# Designing a minibinder against a KANL3/Tex30 hydrolase-like domain

An exposed beta-strand edge poses a twofold chemical problem. Its backbone offers hydrogen bonds in a fixed geometry, while the side chains around it mix greasy surfaces with polar groups that are costly to strip of water. The target here, a KANL3/Tex30 alpha/beta hydrolase-like domain-containing protein, presented such an edge between helices.

Target sequence: MRGQIILSHGADTGPDATKVSLLAEHAETLGWRAIRPDYRREDALGLAAAVPGRLEKLCATIDACAEPPVLAGSSLGAFVSALASCRRKVAGLFLLATPTAIPGYAQPLDLATDVPSLFIHGWRDAICPLEALLGFAGNRRLPLLILDDDHRLGASLPTLAAQLQLFLDTRA

Starting binder sequence: MKLTKEELKDLAIDASKRHNRPAILLFEVGDKLYIAIAKKGKLRILEFDDKDTFNKLLKDVLKIIKEVMDES

The predicted pose of the binder on its target:
Amino acid sequence: MRGQIILSHGADTGPDATKVSLLAEHAETLGWRAIRPDYRREDALGLAAAVPGRLEKLCATIDACAEPPVLAGSSLGAFVSALASCRRKVAGLFLLATPTAIPGYAQPLDLATDVPSLFIHGWRDAICPLEALLGFAGNRRLPLLILDDDHRLGASLPTLAAQLQLFLDTRA
Amino acid sequence: MKLTKEELKDLAIDASKRHNRPAILLFEVGDKLYIAIAKKGKLRILEFDDKDTFNKLLKDVLKIIKEVMDES
């Protein structure tokens, strides 16, 4: 069983950012093909302005996969991955530090209703406060793992890797 | 393709052990909403009635999360 996972980095960083590169490498050790699109050109337009270009690039990357991939993302990358699931068939959503809205962008957080998903969030996240995501996930009845960490989830890296392994083992 | 109730509980326990701090998992099984609290090697499960919108529960759930995470 071989699958593809696309990992989308957050704003103000790139495909070699700590979380997406660690998770990409971990997924490869699990027999998954990891793809890390570079969104820095899109991000140069600004946070809200980056979303259409990011979404276009992610959808094109999905379309290049022979089978529906798992999407993983951090912050802005998680937001765009969720939206992409509304436009393309995907095998799962592994979403870190997810904003429920992007200032200046009209579309709030949304995702396909029948796709396996997991949100992971730090309760001390000052950039994307937990209350907004808790309301979203609770009302949608979607799993949300809450850790003692901030927006970067930097103290949680071993946990993120372990959770990804369990997620991939049950999706493929 | 959904995780079972036992797999979801294992998620919370594993996260708490690796983090050496409490971990909380919100999840649904059988039309019921649950919160699993993993703390000091123990698991506590809270069950919520799914007839109400989660908005009515949000403040109470957030208070529980804050109390668990603010442990002294």

All structures and binding effects described here were predicted by computation, and none was measured in a laboratory.

The 72-residue binder paired its first strand with the target's, through backbone hydrogen bonds from Ile24 and Leu26 to target Ile146 and Leu144. Its first helix lay over target Leu145, Thr159 and Gln163, and its second ran from target Asn139 past Leu134 to Trp123. Throughout, residues numbered above 100 belong to the target and the rest to the binder. Each mutant was made from the running best, initially the starting design, and compared with it.

## Asp50Asn, Phe54Met and Leu62Met

The modelled interface deteriorated with Asp50Asn, Phe54Met and Leu62Met. Loop residue 50 lost its backbone hydrogen bond to target Arg141. In the second helix, Met54 gave up the phenyl ring's contact with Leu134 and a backbone hydrogen bond to Asn139. These losses may have outweighed the new reach of Met62 to Leu130.

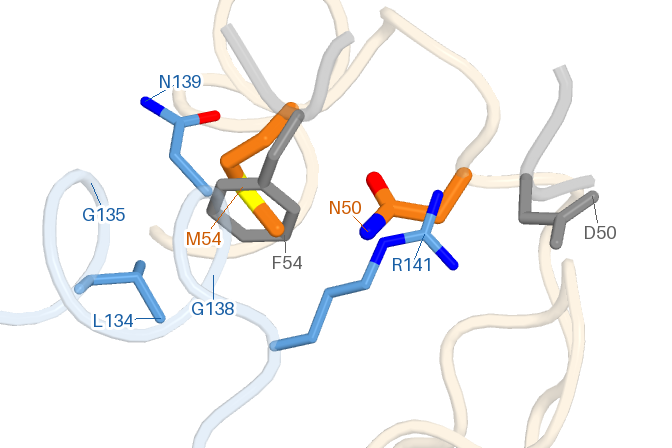
Phe54Met and Asp50Asn beside target Leu134, Asn139 and Arg141, with old side chains gray, new ones orange and target residues blue. In every panel, a dashed line is a polar contact in that particular model; only those that persist from model to model count as bonds in the text.

## Lys59Tyr

Lys59Tyr, in the second helix, made the modelled interface deteriorate sharply. The lysine had only grazed target Glu131, whereas tyrosine settled on Leu134, and binder Phe54 lost contact with Leu134, Gly135 and Gly138. The new ring apparently competed for a surface that was already occupied.

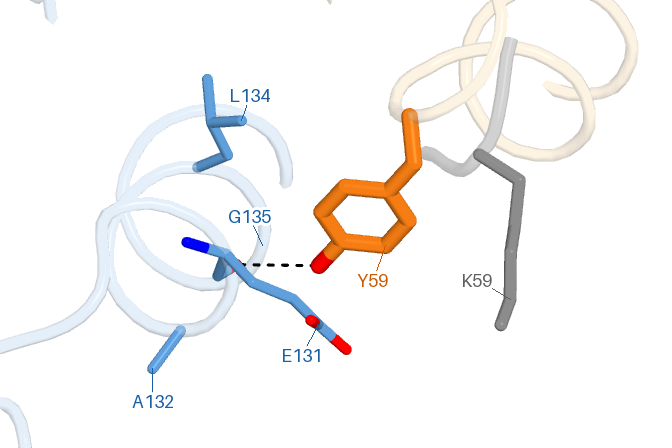
Lys59Tyr near target Glu131, Leu134 and Gly135.

## Glu7Asp and Ala15Leu

Pairing Glu7Asp with Ala15Leu in the first helix caused the modelled interface to deteriorate. Asp7 lost a faint contact with target Thr170, and Leu15 met Leu145 just as alanine had. Hydrogen bonds formed elsewhere, but Leu11 lost its bond to Gln163 and Arg18 left Ala162, suggesting that the added bulk shifted the helix.

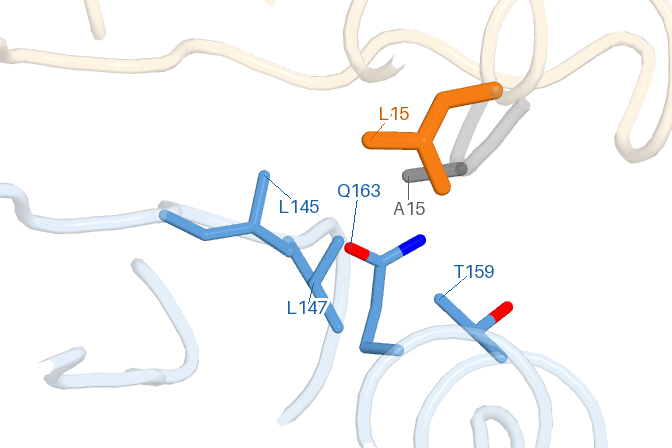
Ala15Leu among target Leu145, Leu147, Thr159 and Gln163.

## Arg18Gly and Asp70Lys

Arg18Gly and Asp70Lys left the modelled interface essentially unchanged. Glycine removed first-helix contacts with target Thr159 and Ala162, while Lys70, at the end of the second helix, lay more fully against Trp123 than aspartate had. Either the arginine contributed little or the effects cancelled. Neither edit was kept.

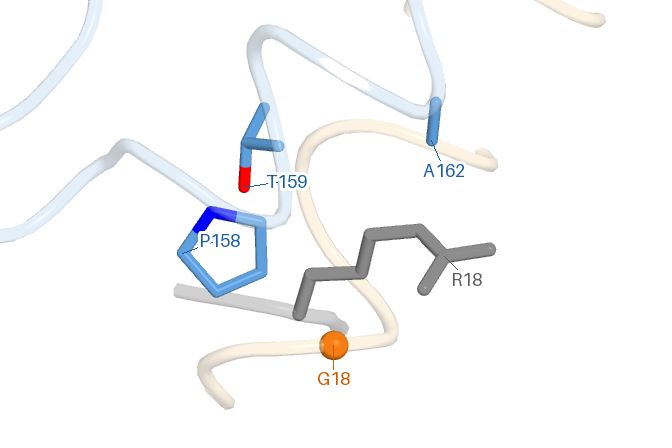
Arg18Gly opposite target Pro158, Thr159 and Ala162.

## Leu11Tyr and Met69Lys

In the mutant carrying Leu11Tyr and Met69Lys, the modelled interface deteriorated. Tyr11 extended from the first helix to target Leu118 and Phe167, hydrogen bonding to the latter's backbone. Lys69, however, abandoned the methionine's site at Trp123, Ile146, Leu147 and Asp148 for Arg124. A charged tip probably suited that largely nonpolar site poorly, though the tyrosine may have shared the blame.

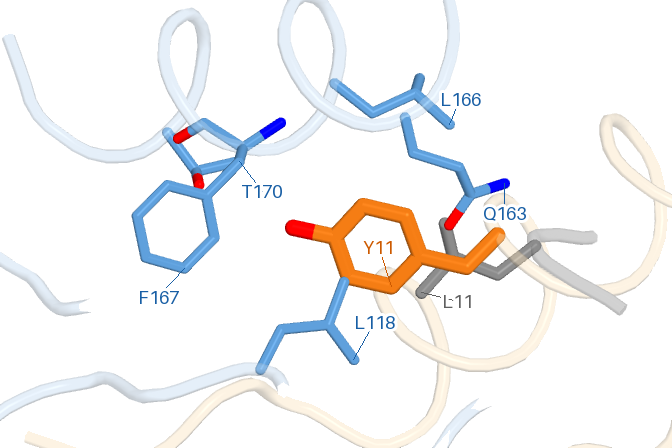
Leu11Tyr with target Leu118, Gln163, Leu166 and Phe167.

## Lys2Leu, Arg21Asn and Ile24Leu

Together, Lys2Leu, Arg21Asn and Ile24Leu led the modelled interface to deteriorate. Leu2 merely brushed the target, and Leu24 preserved the strand pairing with Ile146 while reaching Trp123. Loop residue Asn21 replaced a salt bridge to Asp148 with a hydrogen bond. Losing that charge pair was one plausible cost, and the withdrawal of Phe54 from Leu134 and Gly135 another.

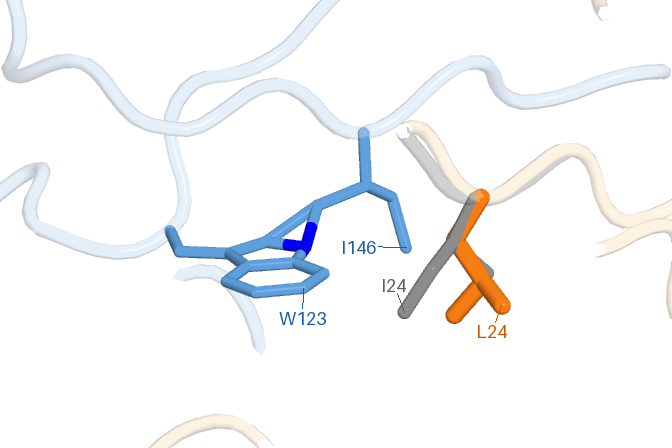
Ile24Leu beside target Trp123 and Ile146.

## Met69Phe

The modelled interface improved with Met69Phe, and this mutant became the running best. Near the end of the second helix, phenylalanine touched the same target residues as methionine: Trp123, Ile146, Leu147 and Asp148. A rigid aromatic ring presumably filled the site better than a flexible chain. Among changes farther away, binder Leu11 gained contact with Leu145 and lost its hydrogen bond to Gln163.

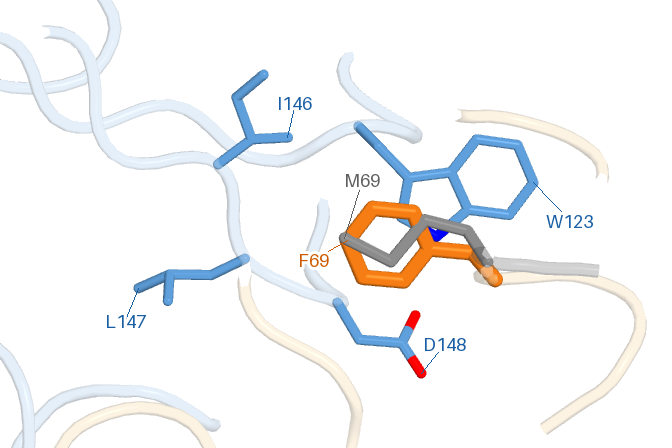
Met69Phe with target Trp123, Ile146, Leu147 and Asp148.

## Arg18Ser and His19Trp

When Arg18Ser and His19Trp entered the first helix, the modelled interface deteriorated. Serine retained little of the arginine's contact. Tryptophan spread over target Leu147, Asp148 and Asp149, and bonded to the Ala155 backbone in place of Thr159. Its bulk may have moved the helix, since Leu11 came away from Leu145.

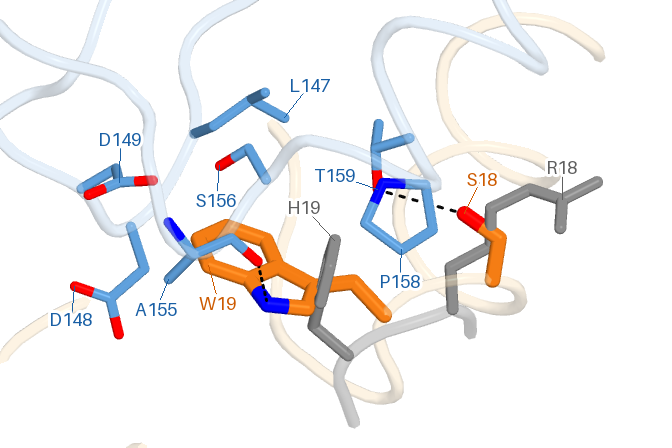
His19Trp and Arg18Ser near target Leu147, Asp148, Ala155 and Thr159.

## Arg18Tyr and Asn55Leu

With Arg18Tyr and Asn55Leu the modelled interface held about level, and the running best stood. Tyr18 only skimmed target Pro158 and Thr159, whereas Leu55, in the second helix, sat closer to Gly135 and Asn139 than asparagine had. Even with new hydrogen bonds from binder Lys51 to Asn139, there was no net benefit.

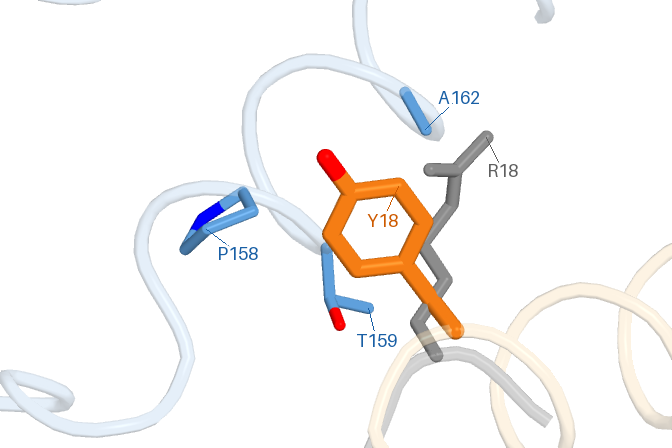
Arg18Tyr opposite target Pro158, Thr159 and Ala162.

## Lys51Pro and Leu62Met

Lys51Pro and Leu62Met improved the modelled interface, and both were carried forward. Pro51 kept contact with target Asn139 and added Arg141, although binder Glu28 lost its salt bridge to that arginine. Met62 added Leu134 to its contacts with Leu130 and Glu131. Proline often suits a helix's first turn and may have steadied the second helix. Leu62Met had also appeared in a mutant that deteriorated, so its own contribution remained uncertain.

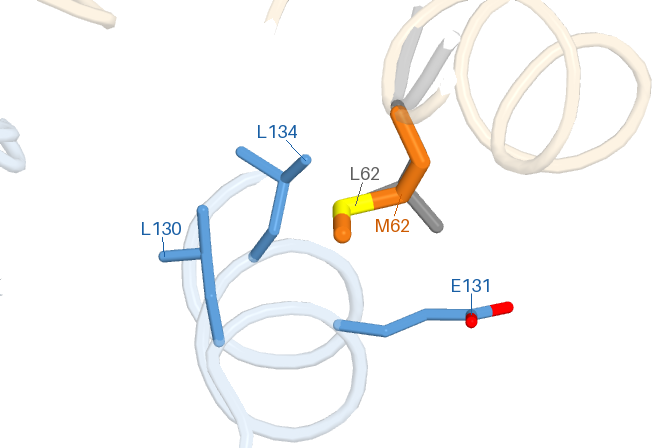
Leu62Met against target Leu130, Glu131 and Leu134.

## Ser16Glu

Ser16Glu made no appreciable difference to the modelled interface and was not retained. Neither side chain at this first-helix position engaged the target consistently, so the added charge probably had nothing to act on.

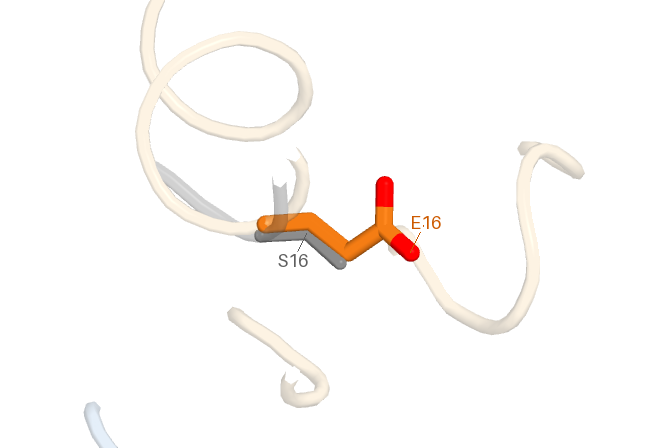
Ser16Glu, with no target residue near enough to be drawn.

## Arg18Met, His19Met and Asp70Leu

The mutant combining Arg18Met, His19Met and Asp70Leu improved the modelled interface and took over as the running best. Met18 covered target Pro158, Thr159 and Ala162 as arginine had, but without a charge. Met19 surrendered hydrogen bonds to Ala155, Ser156 and Thr159, stayed against the last two and reached Leu147. Leu70 rested on Trp123, which aspartate had scarcely met. Nonpolar side chains were probably cheaper to bury on these surfaces, although no edit could be credited individually.

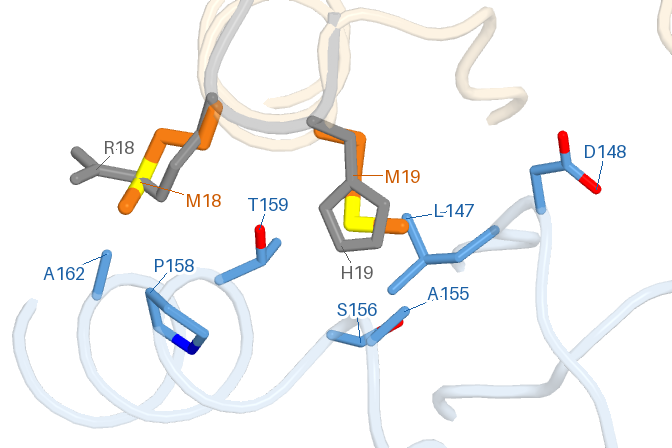
His19Met and Arg18Met with target Leu147, Ser156, Pro158, Thr159 and Ala162.

## Leu25Met, Pro51Val and Phe54Ile

After Leu25Met, Pro51Val and Phe54Ile, the modelled interface deteriorated. Ile54 kept the ring's partners, target Leu134 and Gly138, but Val51 lost Asn139. In the pairing strand, Met25 stretched beyond Leu145 to Leu118, while Leu26 lost its packing against Ala137 and Leu144, and Leu11 left Leu145. Extra reach seemed to come at the expense of the central fit.

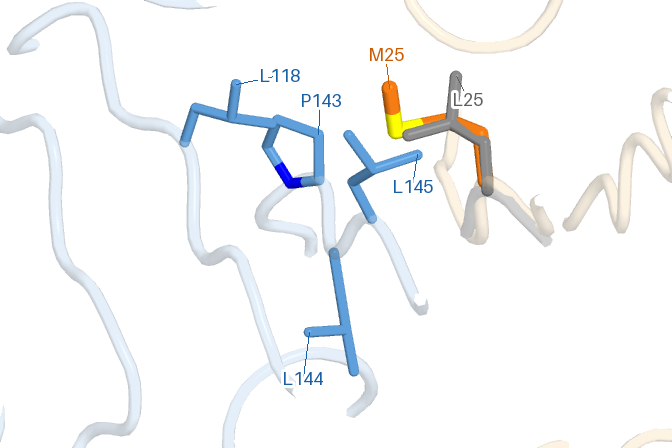
Leu25Met near target Leu118, Pro143, Leu144 and Leu145.

## Lys59Glu

The modelled interface stayed much the same under Lys59Glu, which was not adopted. In the running best, Lys59 formed a salt bridge with target Glu131, whereas glutamate made no lasting contact. The bridge was probably worth little, as is common for ion pairs open to water.

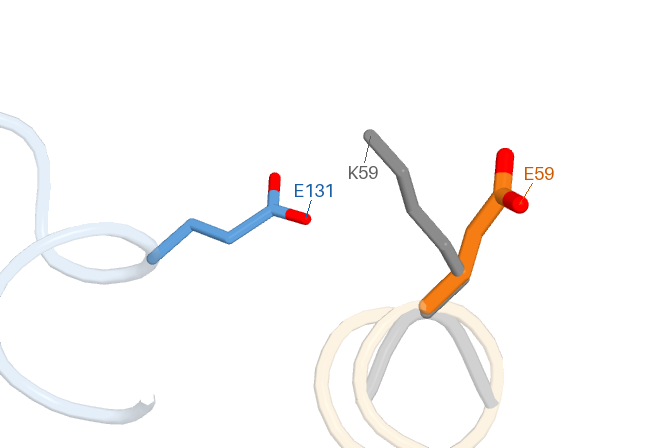
Lys59Glu opposite target Glu131.

## Ala15Ile, Met19Asn and Phe54Asp

Ala15Ile, Met19Asn and Phe54Asp caused the modelled interface to deteriorate. Ile15 touched target Leu145 and Gln163, both of which binder Leu11 lost, suggesting crowding. Asn19 exchanged the methionine's packing for a hydrogen bond to Thr159. Asp54 let go of Leu134 and Gly138, as might be expected of a carboxylate facing a nonpolar patch.

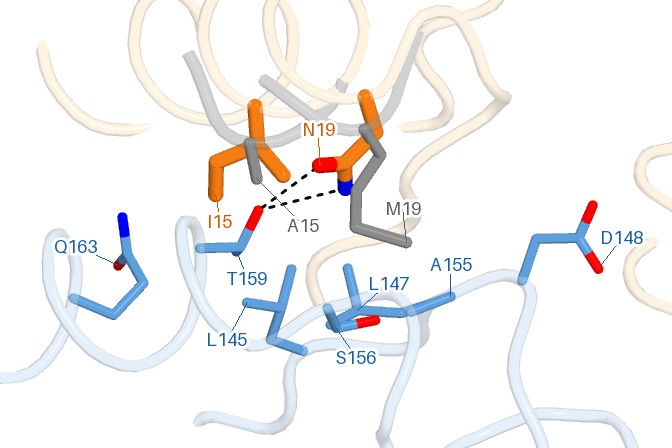
Ala15Ile and Met19Asn with target Leu145, Leu147, Thr159 and Gln163.

## Leu25Met, Leu33Asn and Lys66Leu

A mutant with Leu25Met, Leu33Asn and Lys66Leu saw the modelled interface deteriorate. Met25 again reached target Leu118, and Leu11 again parted from Leu145. In the second strand, Asn33 offered a hydrogen bond to the Gly138 backbone where leucine had covered Gly138 and Arg141. Leu66 stayed on Trp123 like the lysine before it, making the other edits likelier causes.

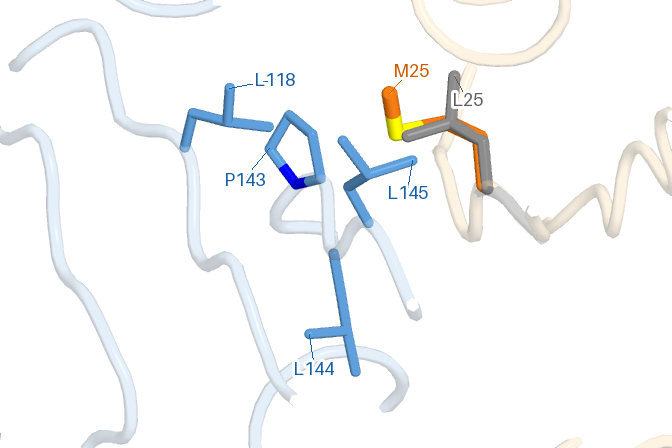
Leu25Met alongside target Leu118, Pro143, Leu144 and Leu145.

## Glu28Tyr

With Glu28Tyr alone, the modelled interface deteriorated. The tyrosine, in the first strand, remained against target Arg141 and added a hydrogen bond to the Gly138 backbone. Yet Leu26 lost its packing with Ala137 and Leu144, and Leu11 with Leu145. Accommodating the ring may have unseated the strand's side chains.

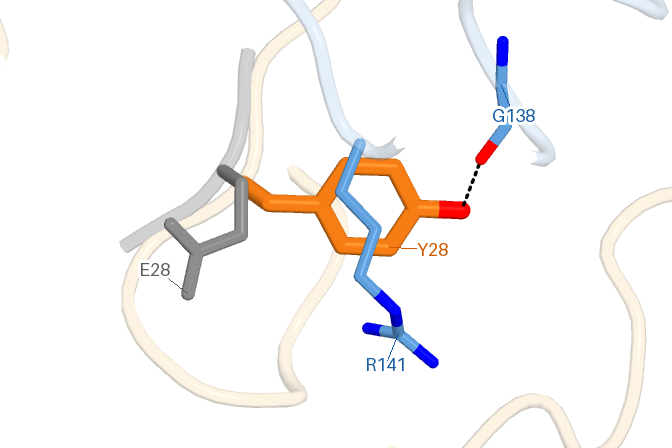
Glu28Tyr beside target Gly138 and Arg141.

## Ala23Leu and Lys32Pro

Ala23Leu and Lys32Pro brought a large deterioration in the modelled interface. Leu23, in the first strand, pressed on target Leu145, which alanine had only approached, and both Leu11 and Ala15 lost that residue. Position 32 stayed marginal to Arg141, so its contacts explained little. Competition for Leu145 was a plausible cause, as was disruption of the second strand by proline, which lacks a backbone amide hydrogen.

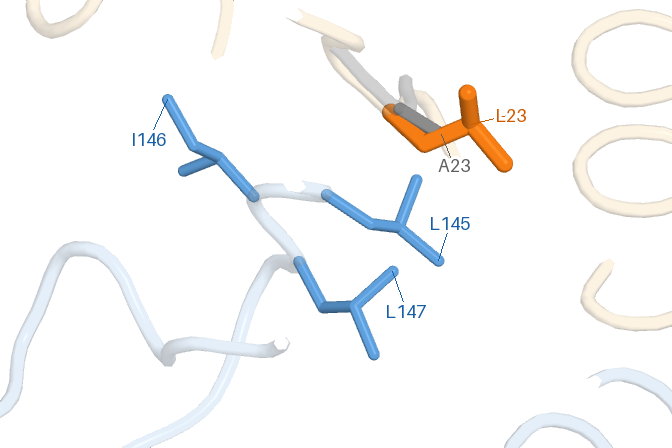
Ala23Leu near target Leu145, Ile146 and Leu147.

## The final design

The overall best carried Arg18Met, His19Met, Lys51Pro, Leu62Met, Met69Phe and Asp70Leu. Its modelled interface was greatly improved over the start and was predicted with confidence.

Final binder sequence: MKLTKEELKDLAIDASKMMNRPAILLFEVGDKLYIAIAKKGKLRILEFDDPDTFNKLLKDVMKIIKEVFLES

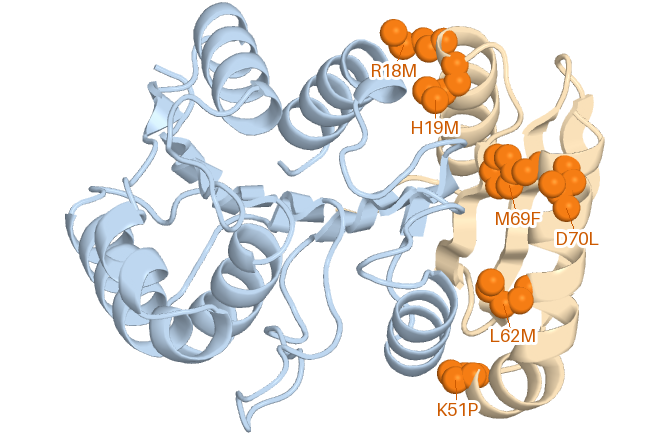
The final complex, with the target pale blue, the binder pale orange and side chains that differ from the start as orange spheres.

## What the target asked of a binder

The predictions favored a paired strand flanked by closely fitted nonpolar side chains. Binder Ile24 and Leu26 supplied the backbone pairing, while Leu11, Ala15 and Leu25 shared target Leu145. Once the contact between Leu11 and Leu145 had formed, every mutant that deteriorated lost it.

The clearest single preference was for phenylalanine at 69, beside target Trp123 and Ile146. Methionines at 18 and 19 with leucine at 70 were favored as a group, as was proline at 51 with methionine at 62. The best model also retained Phe54 on Leu134, Leu33 on Gly138 and Arg21 paired with Asp148, although their replacements were tried only alongside other edits.

The predictions disfavored tyrosine at 28 or 59 and, in combined mutants, larger residues at 15 or 23, methionine at 25, proline at 32 and charge at 54 or 69. Glutamate was tolerated at 16 and 59. Overall, they favored improving the fit within occupied sites and avoiding new contacts that displaced a well-seated neighbor.